Antibody variants against Bacillus cereus BC_4937

The target was the UPF0349 protein BC_4937 from Bacillus cereus: MIKPLIEFCVGNLASGSQAALEKLEKDPNLDVMEYGCLGYCGICFEGPFALVNGEVVQGATVEELVNNVYEYLDENPMF

The starting antibody Fv, numbered sequentially along each chain, was: VH: QVQLVQSGAEVKKPGASVKVSCKASGYDFTGYSIHWVRQAPGQGLEWMGYIYPASGKTKYNEKFRGKATMTSDTSASTAYMELSSLRSDDTAVYYCARADVLLMALDYWGQGTTVTVSS VL: DIVMTQSPSTLSASVGDRVTITCKASQDVRFLLAWYQQKPGKAPKLLISDADTLQSGVPSRFSGSGSGTEFTLTISSLQPDDFATYFCQQTSSSSLTFGQGTKLEIK

In silico complex, binder last:
Amino acid sequence: MIKPLIEFCVGNLASGSQAALEKLEKDPNLDVMEYGCLGYCGICFEGPFALVNGEVVQGATVEELVNNVYEYLDENPMF
Amino acid sequence: QVQLVQSGAEVKKPGASVKVSCKASGYDFTGYSIHWVRQAPGQGLEWMGYIYPASGKTKYNEKFRGKATMTSDTSASTAYMELSSLRSDDTAVYYCARADVLLMALDYWGQGTTVTVSS
Amino acid sequence: DIVMTQSPSTLSASVGDRVTITCKASQDVRFLLAWYQQKPGKAPKLLISDADTLQSGVPSRFSGSGSGTEFTLTISSLQPDDFATYFCQQTSSSSLTFGQGTKLEIK
């Protein structure tokens, strides 16, 4: 039905979050998108991040980012 | 080359505490979480919680909240789990394991630490 | 918490048999399921991640399938080294859970 939207900034992907995008793209229940600039340039330099349904999710590492995305979805179910 | 080496077996009395160590080598310790898994004699595997060494973030199985405390020392590439107020039903083998979240699995395990609690 | 239920709890089989172990989740875990093998006195060993991805060094007679709430581990032709206890684990929830285990014994 409606899938959660995961959005990555191309600059953040180039700085190390690409593996997170690749892992999340494998999940058929998620819509994963990449964009040139999401307006979060300050956060881009702080470490891995993504938007989950418009909300900023960060991690200290790529591994932690993916975990935090799934924790966010667990805690914020759609419907 | 990834290796997790745990501290040796412990025999404790009820009411004591124990701190199990898990020393990692062969990979970037801060890049992966460390999970702790319990196995009581003759029983299955029970997830206790994790720590992310890079941030210090932890999550506990509610069953072990207040019983287990997970910490790490990044300079020593070592994770720790402390069990407090030991009871005889805390007798188990305790494993540390590395999670690779890109696999979404526990890909390398320590050898296990036997903790025996007896009066 | 997501309850993982394995069946059967114990399975007796002979060398050469095709063996199937089932794991059922109490709610949708997508494809986020792992399988482990544990021999007596040893730590568990990861066999399969993401329901069907065989880990490096694991013999090709092992395979996994399923998604959502029902998953299977299959050993196509049982070997003596395969007698062990097998656990499934969901990694969809931030609170991880294991199945209760399936002991595979020699008949």

All structures and binding effects described here were computed, and none was measured.

The first variant combined heavy-chain p.Tyr50His and p.Val101Tyr with light-chain p.Asp50Glu, and it scored below the starting design. Originally, heavy-chain Tyr50 hydrogen-bonded to target Asn67 and Glu71, heavy-chain Val101 rested against target Glu63 and Val66, and light-chain Asp50 formed salt bridges with target Lys23 and Lys26. The variant could not be placed reliably on the target, so no single swap could be blamed.

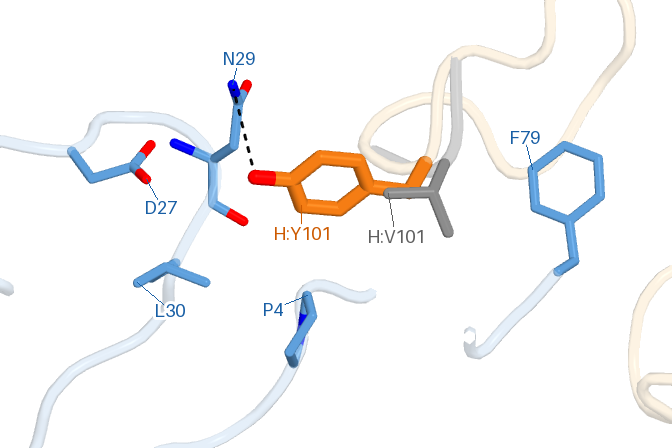
Heavy-chain p.Val101Tyr is shown with the old binder laid onto the new pose, the old side chain gray, the new one orange, and target Pro4, Asp27, Asn29, Leu30 and Phe79 blue. Dashes in these pictures mark polar contacts in a single prediction; the text counts only contacts that most of the models share.

Heavy-chain p.Ala99Glu with light-chain p.Ser92Lys and p.Leu96Lys was predicted to stabilize the complex, and this variant became the running best. Light-chain Lys92 only grazed target Asp74, and the other swapped positions still made no lasting contact. Elsewhere, heavy-chain Lys59 gained a salt bridge to target Glu75, while light-chain packing on target Lys26 and Tyr70 was lost. The lysines may have suited the acidic surface nearby, but the contacts did not clearly explain the gain.

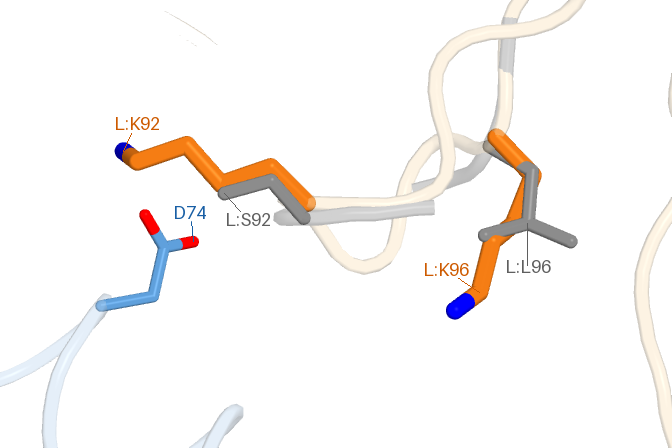
Light-chain p.Ser92Lys and p.Leu96Lys are shown with target Asp74.

Heavy-chain p.Tyr50Gln and p.Tyr52Leu with light-chain p.Leu32Val scored about level with the running best and were not kept. The antibody took a different pose. Heavy-chain position 50 traded hydrogen bonds to target Asn67 and Glu71 for one to Glu63, and heavy-chain position 52 left target Glu63, Glu64 and Asn67 for Thr61. Light-chain position 32 brushed target Tyr70 either way.

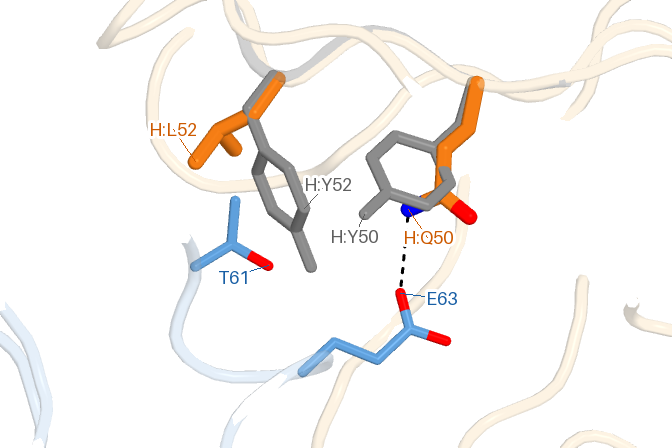
Heavy-chain p.Tyr52Leu and p.Tyr50Gln are shown with target Thr61 and Glu63, the old binder overlaid on the new pose.

Together, heavy-chain p.Tyr32Thr, p.Tyr52Asn and p.Val101Tyr were predicted to weaken binding greatly. All three original residues had packed against target Glu63, and no dependable pose emerged without them. Both variants carrying heavy-chain Tyr101 shared that uncertainty, suggesting that the ring was too bulky there, although it was never tried alone.

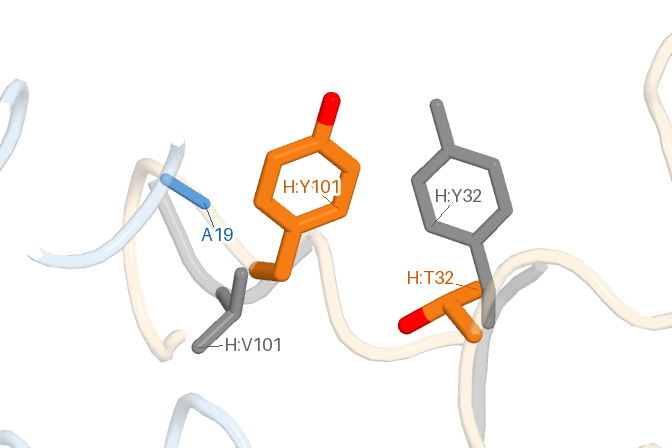
Heavy-chain p.Val101Tyr and p.Tyr32Thr are shown with target Ala19, the old binder overlaid on the new pose.

A variant with heavy-chain p.Lys59Asn and light-chain p.Arg30Glu and p.Ser93His scored below the running best. The salt bridges to target Glu75 and Asp27 disappeared, and light-chain Glu30 put a probably repulsive negative charge beside that aspartate. Light-chain His93 gained a hydrogen bond to target Asp74, but the pose shifted and heavy-chain Tyr50 lost its bonds to target Asn67 and Glu71.

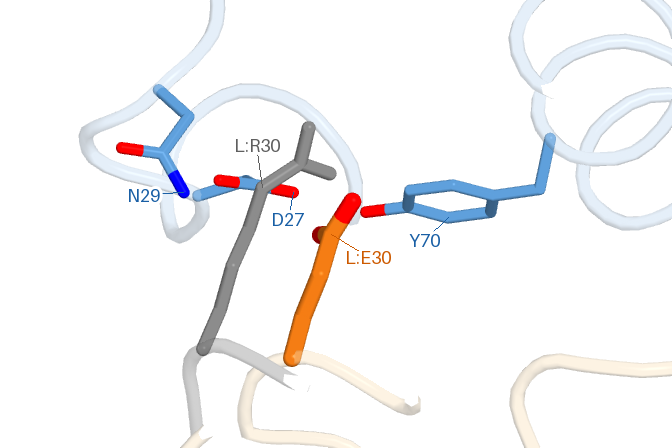
Light-chain p.Arg30Glu is shown with target Asp27, Asn29 and Tyr70.

On its own, light-chain p.Arg30Thr was predicted to strengthen binding, and it was carried forward. Arginine had formed a salt bridge with target Asp27 and leaned on Asn29, whereas threonine hardly reached either. However, light-chain Phe31 and Leu32 regained their packing on target Lys26 and Tyr70, respectively. A small, neutral residue may have let the loop settle closer, which could have outweighed the lost salt bridge.

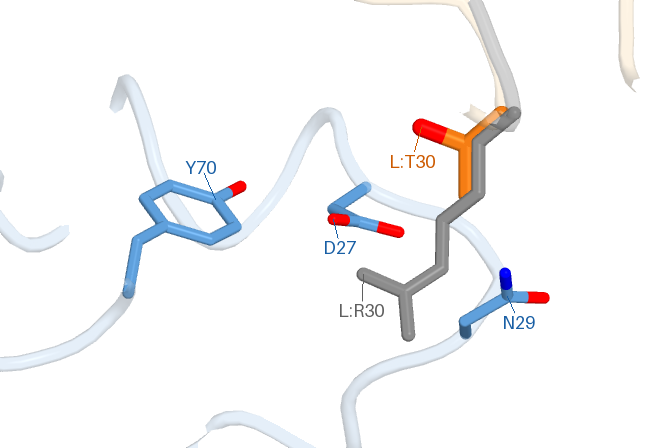
Light-chain p.Arg30Thr is shown with target Asp27, Asn29 and Tyr70.

Heavy-chain p.Met104Leu left predicted binding essentially unchanged, so methionine stayed. It had lain against target Lys23 and Tyr70, while leucine met Lys23, Glu63 and Val66. In the shifted pose, heavy-chain Tyr50 moved from target Asn67 and Glu71 to Thr61 and Glu64, apparently an even exchange.

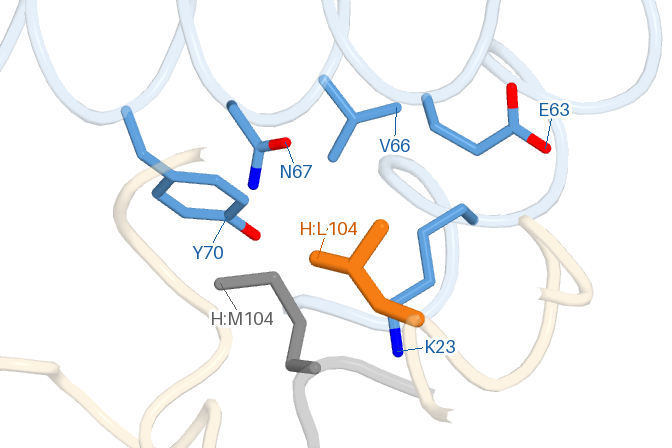
Heavy-chain p.Met104Leu is shown with target Lys23, Glu63, Val66, Asn67 and Tyr70.

Heavy-chain p.Tyr52Leu, this time alone, was predicted to destabilize the complex. The ring had covered target Glu63, Glu64 and Asn67, but leucine reached only Thr61. The pose shifted, and despite some new contacts, heavy-chain Ser55 lost its hydrogen bond to target Glu64. The broad ring probably helped seat its loop on this helix, and the accompanying swaps may have offset its loss in the earlier leucine variant.

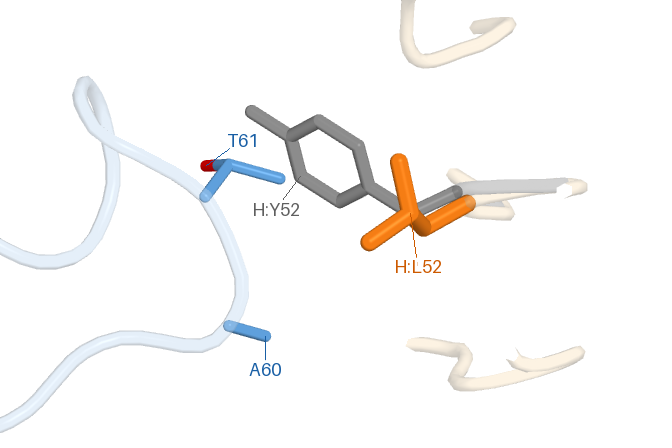
Heavy-chain p.Tyr52Leu is shown with target Ala60 and Thr61, the old binder overlaid on the new pose.

Heavy-chain p.Tyr32Arg and p.Tyr50Thr with light-chain p.Phe31Ile scored above the running best, and all three were kept. Heavy-chain Arg32 only skimmed target Glu63, as tyrosine had, and light-chain Ile31 preserved the packing on target Lys26, Asp27 and Pro28. Heavy-chain Thr50 gave up the bonds to target Asn67 and Glu71, but other residues took over. Heavy-chain Glu99 hydrogen-bonded to target Asn67 and packed against Glu63, while heavy-chain Lys59 moved its salt bridge from target Glu75 to Glu71. The smaller threonine may have made room for both, though no swap was isolated.

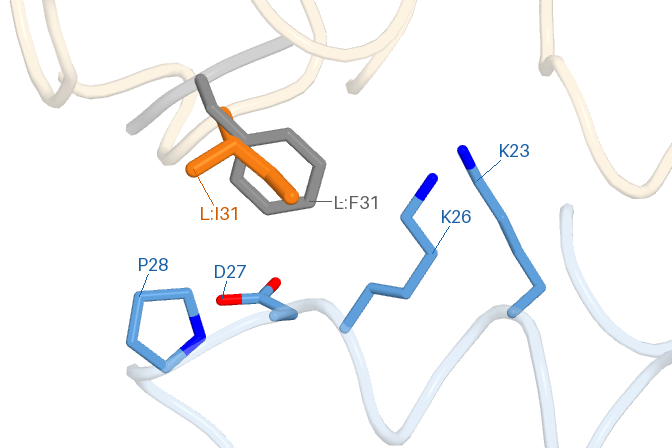
Light-chain p.Phe31Ile is shown with target Lys23, Lys26, Asp27 and Pro28.

Restoring starting residues through heavy-chain p.Thr50Tyr and light-chain p.Thr30Arg and p.Ile31Phe was predicted to weaken binding. The pose shifted, and heavy-chain Tyr50 now bonded to target Glu64. Light-chain Thr30 had by then acquired a hydrogen bond to target Asp27, but arginine turned to target Tyr70 and Asp74. Light-chain Phe31 missed target Pro28, and heavy-chain Ser33 lost its hydrogen bonds to target Glu63. The larger residues seemed to gain contacts at the expense of the overall fit.

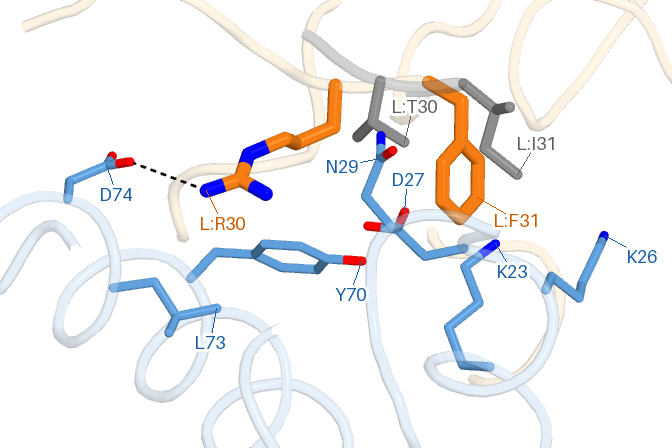
Light-chain p.Ile31Phe and p.Thr30Arg are shown with target residues including Lys26, Asp27, Tyr70 and Asp74.

The single swap heavy-chain p.Val101Glu scored below the running best. Valine had nestled against target Val62, Glu63 and Val66, and glutamate kept only the Glu63 contact. The salt bridge from heavy-chain Lys59 to target Glu71 also went. A carboxylate was probably a poor match for a patch made of valines and another acid.

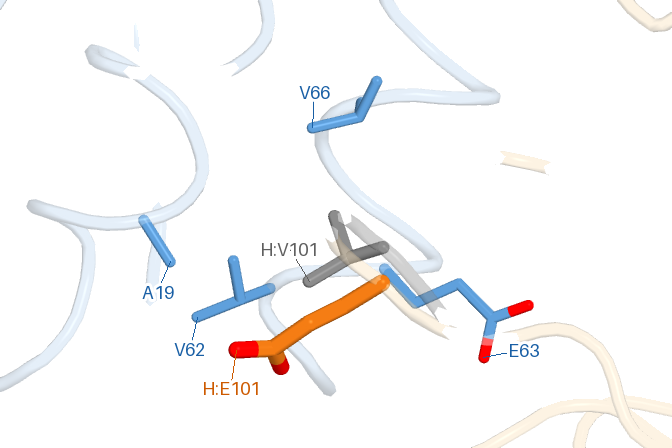
Heavy-chain p.Val101Glu is shown with target Ala19, Val62, Glu63 and Val66.

With heavy-chain p.Val101Ile, p.Leu102Met and p.Leu103Ser, predicted stability stayed about the same, and the running best stood. Heavy-chain Ile101 touched only target Glu63. Heavy-chain Met102 packed against target Glu22 and Lys23 instead of Ala19 and kept the backbone hydrogen bond to that lysine, whereas heavy-chain Ser103 lost the corresponding bond. Isoleucine shed the same valine contacts as glutamate had, hinting that charge caused the earlier penalty, though the other swaps could have compensated here.

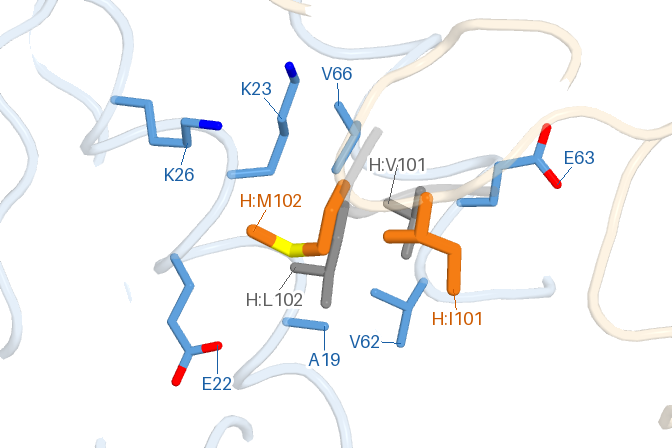
Heavy-chain p.Val101Ile and p.Leu102Met are shown with target residues including Ala19, Glu22, Lys23 and Glu63.

Heavy-chain p.Ser33Lys was predicted to destabilize the complex severely. Serine had held target Glu63 through backbone and side-chain hydrogen bonds, and with lysine no trustworthy pose was found. Although lysine complements glutamate in charge, it was probably too long for a site built on close hydrogen bonding.

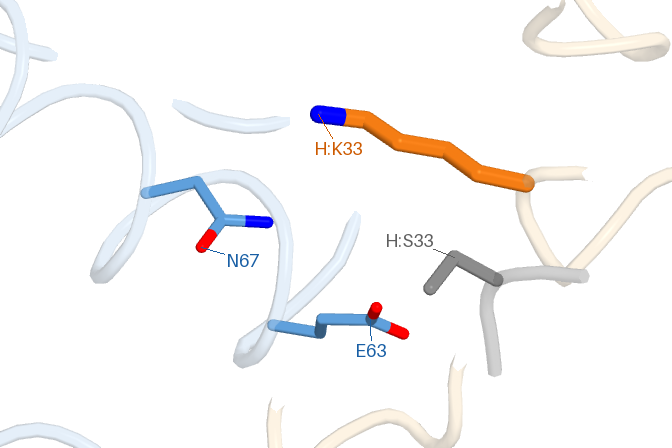
Heavy-chain p.Ser33Lys is shown with target Glu63 and Asn67.

A variant carrying heavy-chain p.Thr30Ser and p.Leu103Trp with light-chain p.Thr53Asp scored below the running best. Light-chain Asp53 turned a faint contact with target Lys26 into a salt bridge, and heavy-chain position 30 remained at the edge of target Thr61. However, heavy-chain Trp103 lost the backbone bond to target Lys23, and light-chain Thr30 and Lys96 lost hydrogen bonds to target Asp27 and Asn67. Serine at heavy-chain position 103 had accompanied these same losses without a penalty, so they did not fully explain the result.

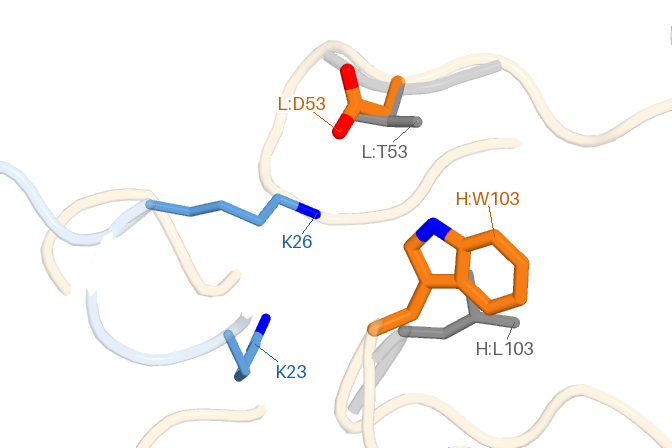
Heavy-chain p.Leu103Trp and light-chain p.Thr53Asp are shown with target Lys23 and Lys26.

Heavy-chain p.Arg32Tyr with light-chain p.Ile31Phe and p.Thr53Asp was predicted to weaken binding. The restored aromatic residues made the same contacts as those they replaced, and light-chain Asp53 again paired with target Lys26. Elsewhere, heavy-chain Lys57 lost its salt bridge to target Glu71, and light-chain Thr30 let go of target Asp27. These indirect losses may have outweighed the new charge pair.

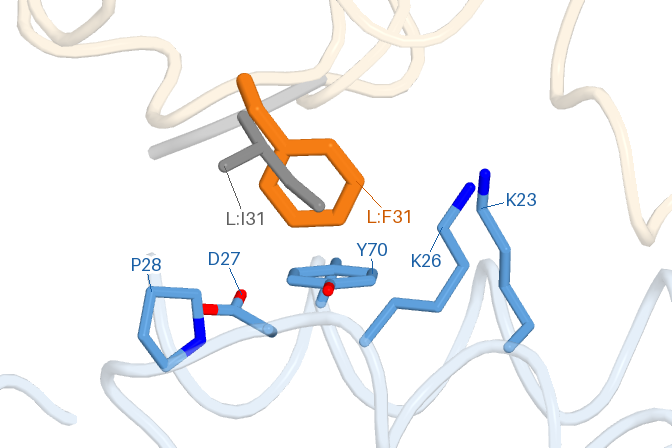
Light-chain p.Ile31Phe is shown with target Lys23, Lys26, Asp27, Pro28 and Tyr70.

The best design overall carried heavy-chain p.Tyr32Arg, p.Tyr50Thr and p.Ala99Glu with light-chain p.Arg30Thr, p.Phe31Ile, p.Ser92Lys and p.Leu96Lys. It scored far above the start, and its interface was predicted with moderate confidence.

Its sequence was: VH: QVQLVQSGAEVKKPGASVKVSCKASGYDFTGRSIHWVRQAPGQGLEWMGTIYPASGKTKYNEKFRGKATMTSDTSASTAYMELSSLRSDDTAVYYCAREDVLLMALDYWGQGTTVTVSS VL: DIVMTQSPSTLSASVGDRVTITCKASQDVTILLAWYQQKPGKAPKLLISDADTLQSGVPSRFSGSGSGTEFTLTISSLQPDDFATYFCQQTKSSSKTFGQGTKLEIK

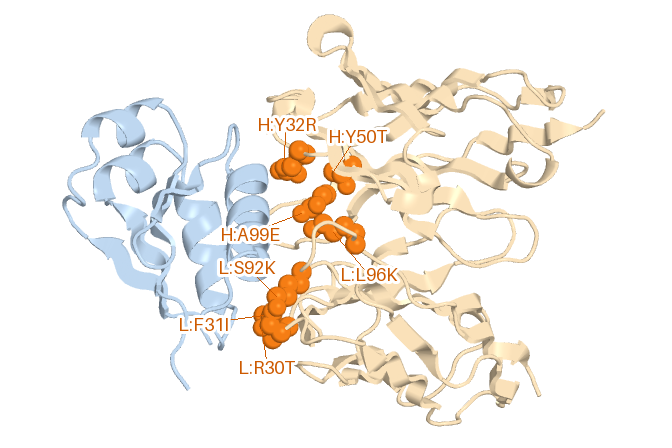
The whole complex is shown with the target pale blue, the binder pale orange and the side chains that differ from the start as orange spheres.

Along the target's acidic helix, the predictions favored closely fitted polar groups. Heavy-chain Ser33 and Ser55 bonded to target Glu63 and Glu64, with the ring of heavy-chain Tyr52 against the latter. Heavy-chain Lys57 and Lys59 paired with target Glu71, and heavy-chain Glu99 and light-chain Lys96 bonded to target Asn67, an arrangement that came with a small residue at heavy-chain position 50. Nonpolar side chains of moderate size suited heavy-chain positions 101, 102 and 104, which together covered target Ala19, Val62, Val66 and Tyr70. Around target Lys23 to Pro28, the favored design used heavy-chain backbone hydrogen bonds, the negative charge of light-chain Asp50, a small neutral residue at light-chain position 30 and a nonpolar one at 31.

The predictions argued against lysine at heavy-chain position 33, glutamate at 101 and a lone leucine swap at 52. Less directly, they disfavored tyrosine at heavy-chain position 101 and an acid at light-chain position 30. An extra salt bridge from light-chain position 30 or 53 did not ensure stronger predicted binding, and the favored swaps tended to be those after which other binder residues made new contacts.